Mutating an antibody Fv against an Acinetobacter DUF2171 domain-containing protein

The target sequence: MTTINVENIKSHADVIASCGTKVGEVDHLQGSDQIKLTKHGDGHHHLIPVSWVGEITDNKIVLTKDSQEVKDTWVEV

The starting Fv: VH: EVQLVESGAEVKKPGSSVKVSCKASGDSAISLTSSWVRQAPGQGLEWMGGIIYLIDRENYAQKFQGRVTITADESTSTAYMELSSLRSEDTAVYYCARLVEYEDEETGEEVEKLVWGQGTTVTVSS VL: QSALTQPASVSGSLGQSVTISCTGSSSDIGYSSIRSWYQQHPGKAPNLMIYDTNRASGVSNRFSGSKSGNTASLTISGLQAEDEADYYCSSHGRFGALVFGGGTKLTVL

The site centered on the target's Ser18 to Lys22 loop. It also took in strand residues Ile16, Glu55, Lys60 and Val62, and a stretch running from Thr64 through Asp66 into a helix at Ser67 to Glu69. Binder residues carry VH or VL throughout, and unprefixed residues are the target's. Numbering is sequential along each chain and follows no antibody scheme.

At the start, CDR-H2 lay across the strands, CDR-H1 and CDR-H3 met Thr21, CDR-L3 reached Ser18, Cys19 and their surroundings, and CDR-L1 touched the helix. Each mutant was built on, and compared with, the best design so far, called the template. All structures and rankings were computed predictions, and none was checked by experiment.

1. VL Arg35Tyr ranked lower than the starting design. Neither arginine nor tyrosine kept a steady hold on the target from this CDR-L1 position, so the contacts did not explain the drop.

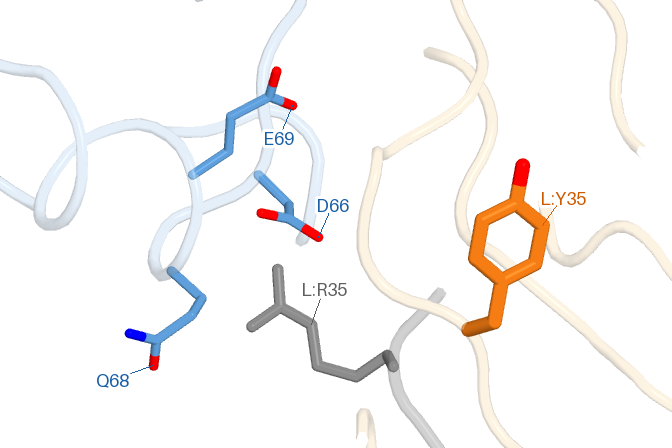
VL Arg35Tyr, with the old side chain in gray, the new one in orange, and target Asp66, Gln68 and Glu69 in blue. In every panel, a dashed line is a polar contact in that particular model; the text goes by what most predictions agree on, which may be fewer bonds.

2. VL Gly93Ser, in CDR-L3, was disfavored by the calculation. Both residues only grazed Ser18, although VH Ile55 gained a contact with Ile16. Glycine allows backbone shapes that other residues resist, and the loop may have needed that freedom.

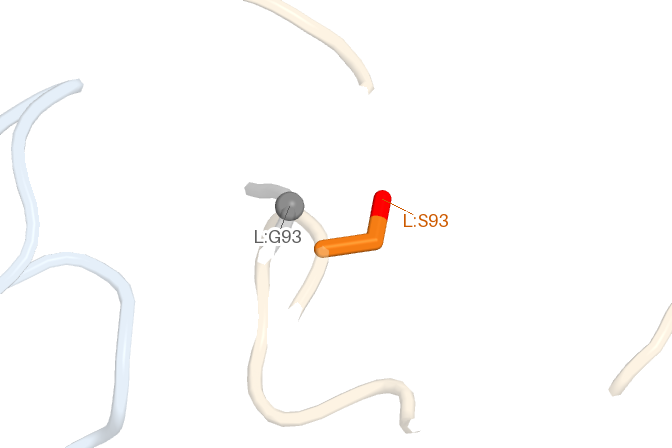
VL Gly93Ser, with no target residue near enough to be drawn.

3. With VL His92Met, also in CDR-L3, the design ranked lower. Methionine rested on Cys19 as histidine had, and VH Ile55 again reached Ile16. No contact was lost, but a flexible chain may have fitted this spot less well than a flat ring.

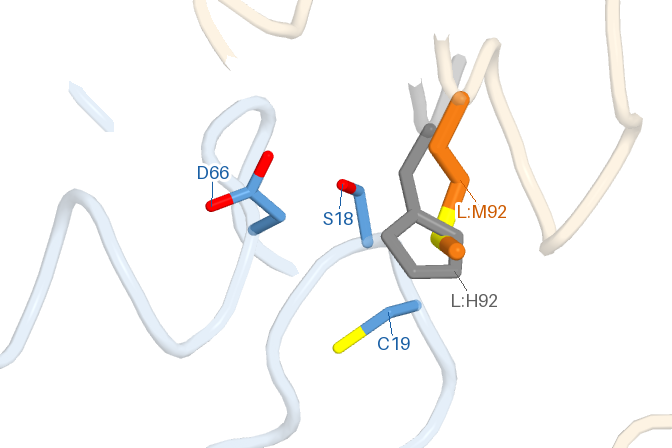
VL His92Met beside target Ser18, Cys19 and Asp66.

4. VH Leu54Phe was disfavored. This CDR-H2 leucine lay against Ile16 and Lys22, and phenylalanine met the same pair. The ring apparently added bulk without finding a new partner.

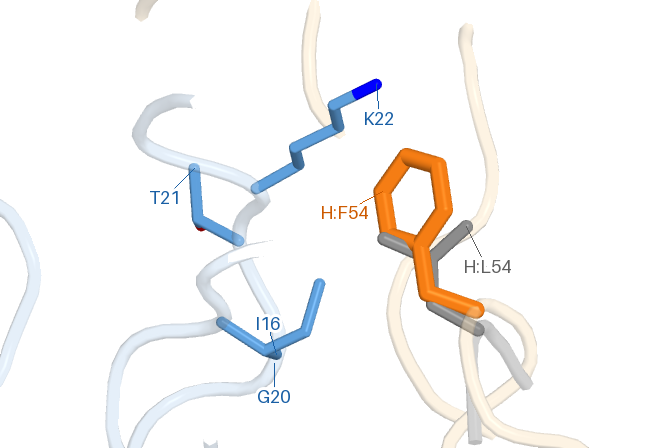
VH Leu54Phe with target Ile16, Gly20, Thr21 and Lys22.

5. VL His92Phe ranked higher and became the template. Phenylalanine kept the contact with Cys19 and extended to Asp66, while VH Ile55 picked up Ile16 and VL Asp52 picked up Gln68. Given the methionine result, hydrophobicity alone seemed insufficient. A ring both flat and nonpolar probably made a better cover for the cysteine.

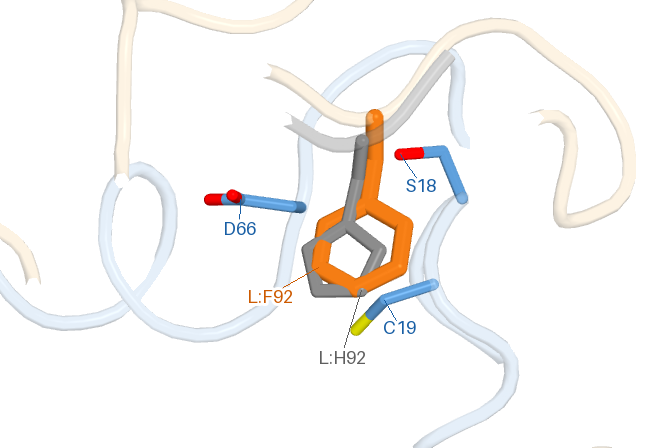
VL His92Phe beside target Ser18, Cys19 and Asp66.

6. VH Leu99Ile, in CDR-H3, ranked below the new template. Either isomer touched Cys19. Elsewhere, VH Leu54 gained Thr21 and VL Asp52 lost Gln68. Branching closer to the backbone may have shifted the fit, though this exchange of contacts gave no clear cause.

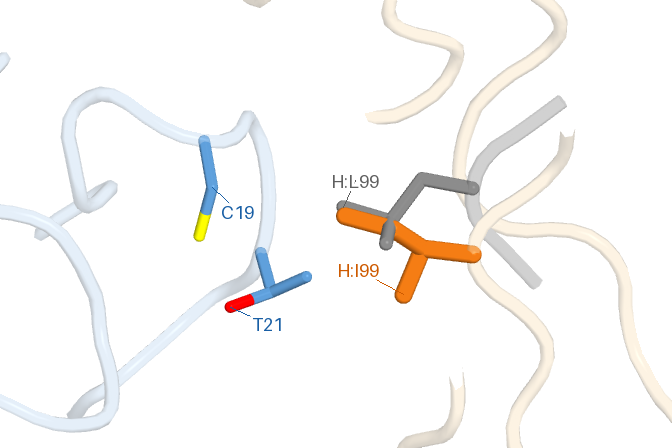
VH Leu99Ile near target Cys19 and Thr21.

7. VH Ile55Leu + VL Phe95Leu was favored by the calculation, and both mutations were carried forward. In CDR-H2, VH Leu55 covered the same Ile16, Lys60 and Val62 patch as isoleucine. In CDR-L3, VL Leu95 gave up the ring's contacts with Glu55 and Val62 and formed a backbone-to-backbone hydrogen bond with Ser18. VL Asp52 lost Gln68. The smaller side chain may have let CDR-L3 settle against the target loop, but neither mutation could be credited alone.

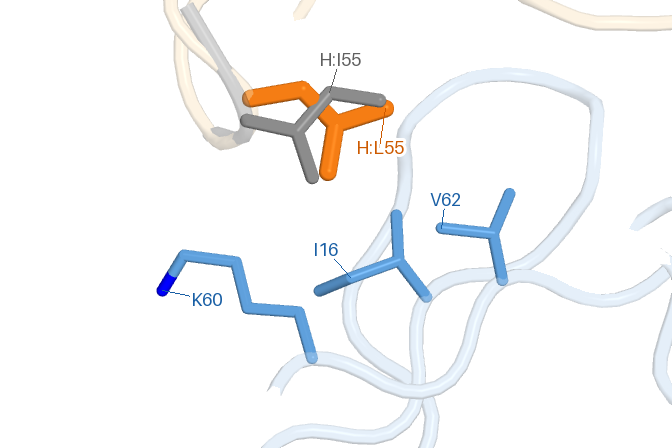
VH Ile55Leu with target Ile16, Lys60 and Val62.

8. VH Arg57His + VH Leu99Phe ranked lower. In CDR-H2, VH Arg57 had formed a salt bridge with Glu55, whereas the shorter, mostly neutral histidine found no lasting partner. VH Phe99 still met Cys19. VL Gly93 and VL Leu95 lost their hydrogen bonds to Ser18, and VL Arg35 lost a contact it had by then made with Gln68. The missing charge, the added bulk or both could have been responsible.

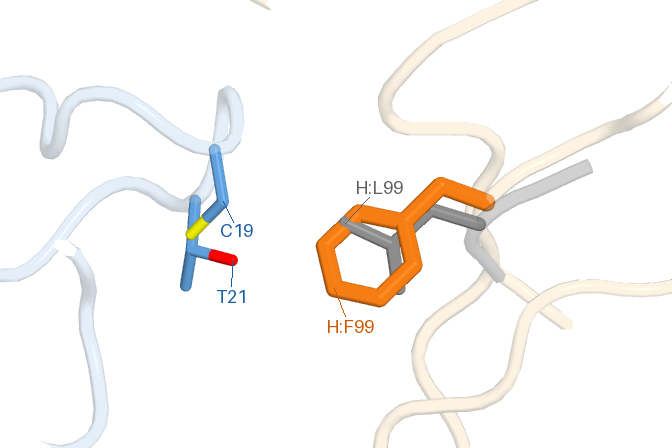
VH Leu99Phe near target Cys19 and Thr21.

9. VL Phe92His + VL Leu95Phe, which restored the starting light chain, was disfavored. VL His92 still touched Cys19 and Asp66, while VL Phe95 regained Glu55 and Val62 at the cost of its backbone bond to Ser18. That bond may have been worth more than the ring's packing, although the more polar VL His92 could also have contributed.

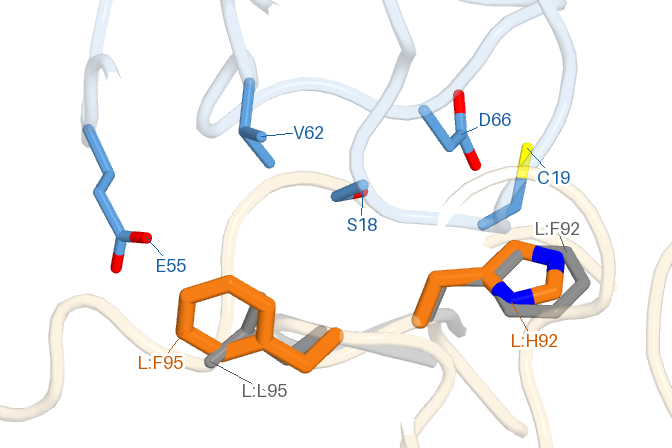
VL Phe92His + VL Leu95Phe with target Ser18, Cys19, Glu55, Val62 and Asp66.

10. VH Ser28Gly left the ranking essentially unchanged, and the template kept its serine. Neither residue engaged the target steadily from this CDR-H1 position, which probably explained the indifference.

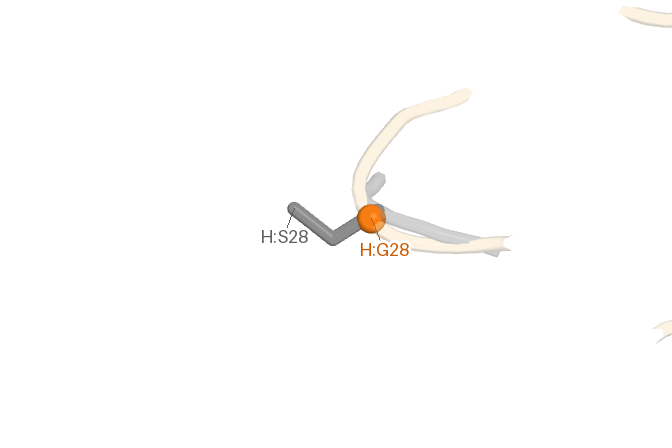
VH Ser28Gly, with no target residue close enough to appear.

11. VH Ile52Tyr ranked far lower. The CDR-H2 isoleucine had only brushed Gly20, and with tyrosine the Fv could not be placed reliably on the target. There were thus no new contacts to interpret, but a large ring may simply have had no room so near the target backbone.

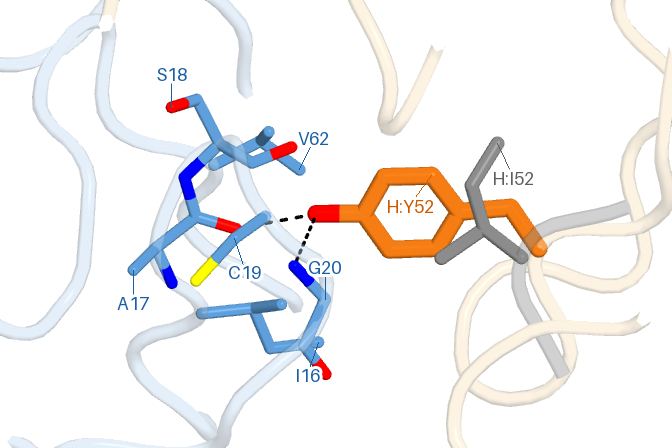
VH Ile52Tyr with target Ile16 through Gly20 and Val62.

12. VH Leu54Trp + VL Arg35Tyr was disfavored by the calculation. Tryptophan retained Ile16 and Lys22 and added a backbone hydrogen bond with Lys60. In this template, however, VL Arg35 formed a salt bridge with Asp66 and lay against Gln68 and Glu69, and tyrosine kept none of that. VL Ile34 gained contacts with Asp66 and Gln68, but VL Phe92 lost Asp66 and VL Gly93 lost its bond to Ser18. Removing a positive charge from this acidic patch was a plausible cost, though inseparable from the tryptophan's effect.

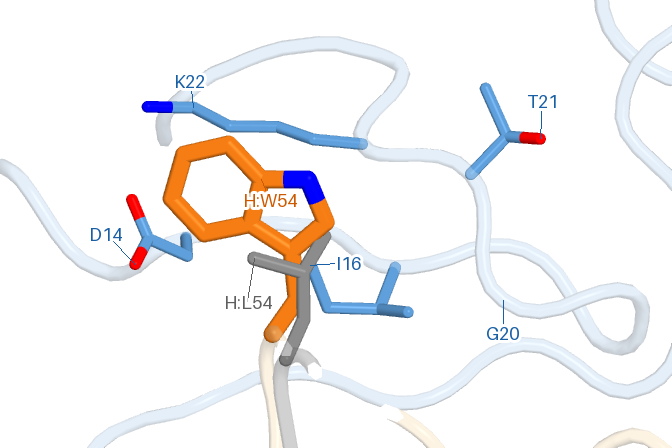
VH Leu54Trp with target Asp14, Ile16, Gly20, Thr21 and Lys22.

13. VL Phe92Ile fell far below the template in rank. Isoleucine held Cys19 but no longer reached Asp66, and VL Leu95 lost its bond to Ser18, although VL Asp52 regained Gln68. As with methionine, an aliphatic chain seemed a poor substitute for a ring, which may also have braced CDR-L3.

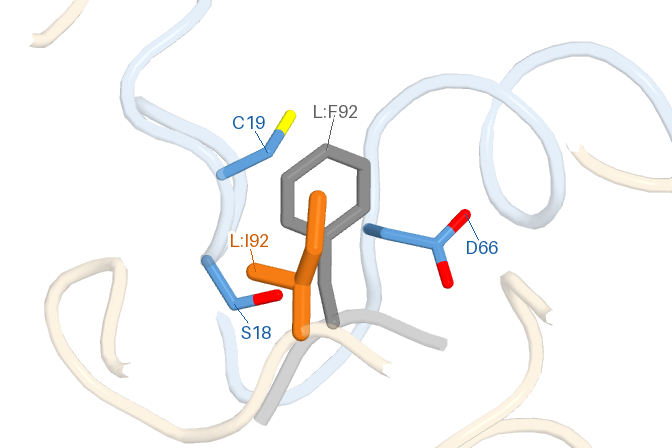
VL Phe92Ile beside target Ser18, Cys19 and Asp66.

14. VH Leu55Gln was strongly disfavored. Of leucine's partners Ile16, Lys60 and Val62, glutamine kept only the last. VH Leu54 also lost Ile16, and the bond from VL Leu95 to Ser18 disappeared. A polar amide was probably ill suited to a surface of hydrophobic side chains and a lysine's hydrocarbon stem.

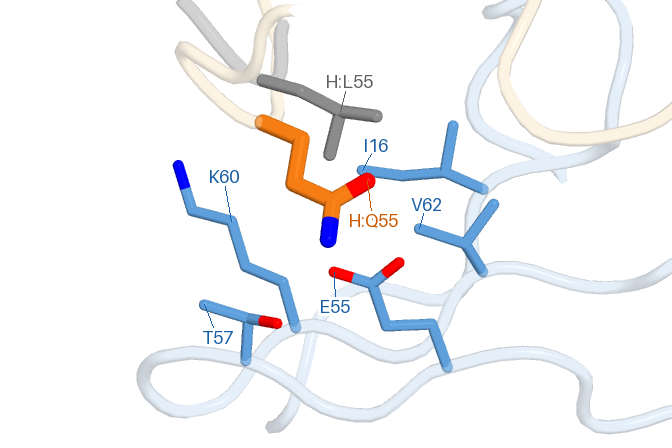
VH Leu55Gln with target Ile16, Glu55, Thr57, Lys60 and Val62.

15. VL Ser32Arg, in CDR-L1, ranked higher and became the template. Like serine, arginine only skimmed Glu69. However, VL Ser33 now leaned on Glu69, and VL Asp52 no longer sat close to the like-charged Asp72. The benefit may have been indirect, or may have come from extra positive charge near an acidic surface.

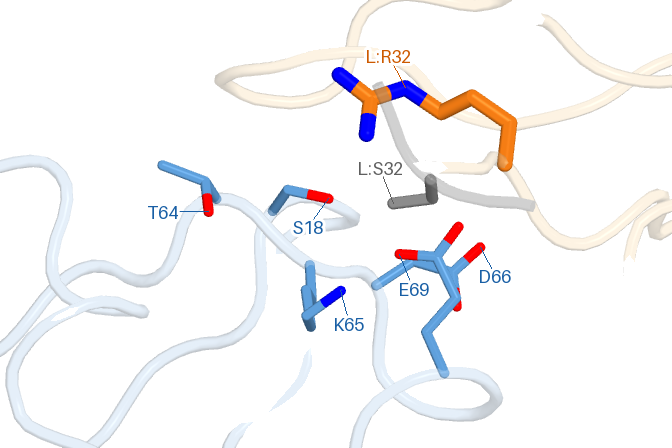
VL Ser32Arg with target Ser18, Thr64, Lys65, Asp66 and Glu69.

16. VH Arg57Asn + VL Gly96Val ranked far lower. In the template, VH Arg57 paired with Glu55 and VL Gly96 bonded to the Ser18 backbone, but the mutant gave no trustworthy model of the complex. Asparagine lacked the charge for a salt bridge and valine may have distorted CDR-L3, so either could have done the damage.

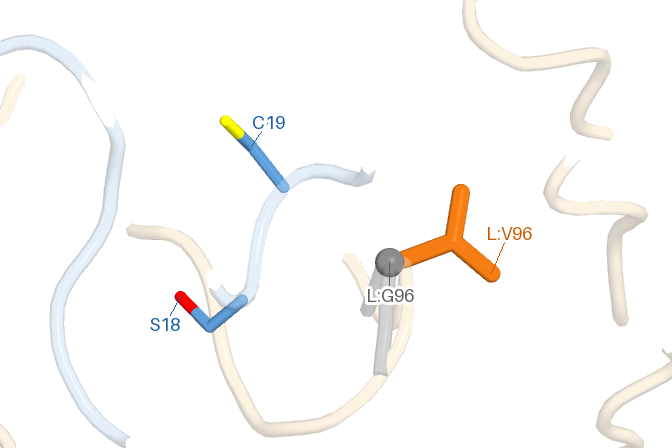
VL Gly96Val beside target Ser18 and Cys19.

The best design overall was mutant 15, carrying VH Ile55Leu + VL Ser32Arg + VL His92Phe + VL Phe95Leu. It ranked far higher than the start, and its interface was predicted with confidence.

Its sequence: VH: EVQLVESGAEVKKPGSSVKVSCKASGDSAISLTSSWVRQAPGQGLEWMGGIIYLLDRENYAQKFQGRVTITADESTSTAYMELSSLRSEDTAVYYCARLVEYEDEETGEEVEKLVWGQGTTVTVSS VL: QSALTQPASVSGSLGQSVTISCTGSSSDIGYRSIRSWYQQHPGKAPNLMIYDTNRASGVSNRFSGSKSGNTASLTISGLQAEDEADYYCSSFGRLGALVFGGGTKLTVL

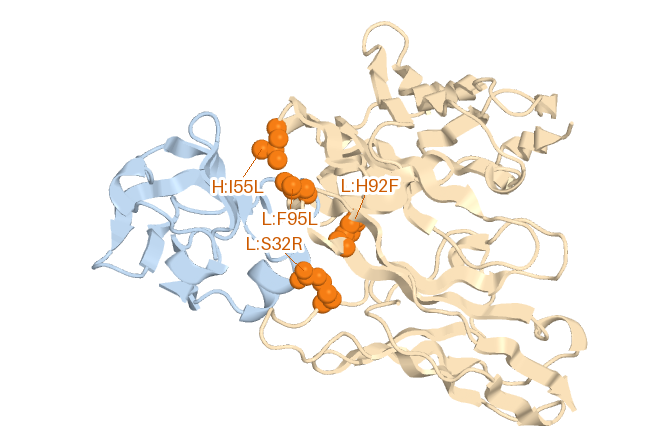
The final complex, with the target in pale blue, the binder in pale orange and side chains that differ from the start as orange spheres.

Over the target's strands, the predictions favored medium-sized aliphatic residues, with VH Leu54 on Ile16 and Lys22 and VH Leu55 on Ile16, Lys60 and Val62. At the central loop, they favored an aromatic VL Phe92 and an aliphatic VH Leu99 against Cys19. VL Gly93, VL Leu95 and VL Gly96 made backbone hydrogen bonds with Ser18. VH Leu32 and VH Glu112 at Thr21, VL Arg94 at Thr64 and VL Ser33 at Glu69 also carried the interface but were never varied.

Near the acidic residues, the favored designs carried positive charge, with VH Arg57 at Glu55, VL Arg35 at Asp66 and VL Arg32 near Glu69. The predictions argued against aromatic bulk at VH 52 or VH 54, a polar side chain at VH 55, an aliphatic one at VL 92 and replacement of VL Gly93. On the weaker evidence of paired mutations, they also favored keeping VH Arg57 and VL Gly96.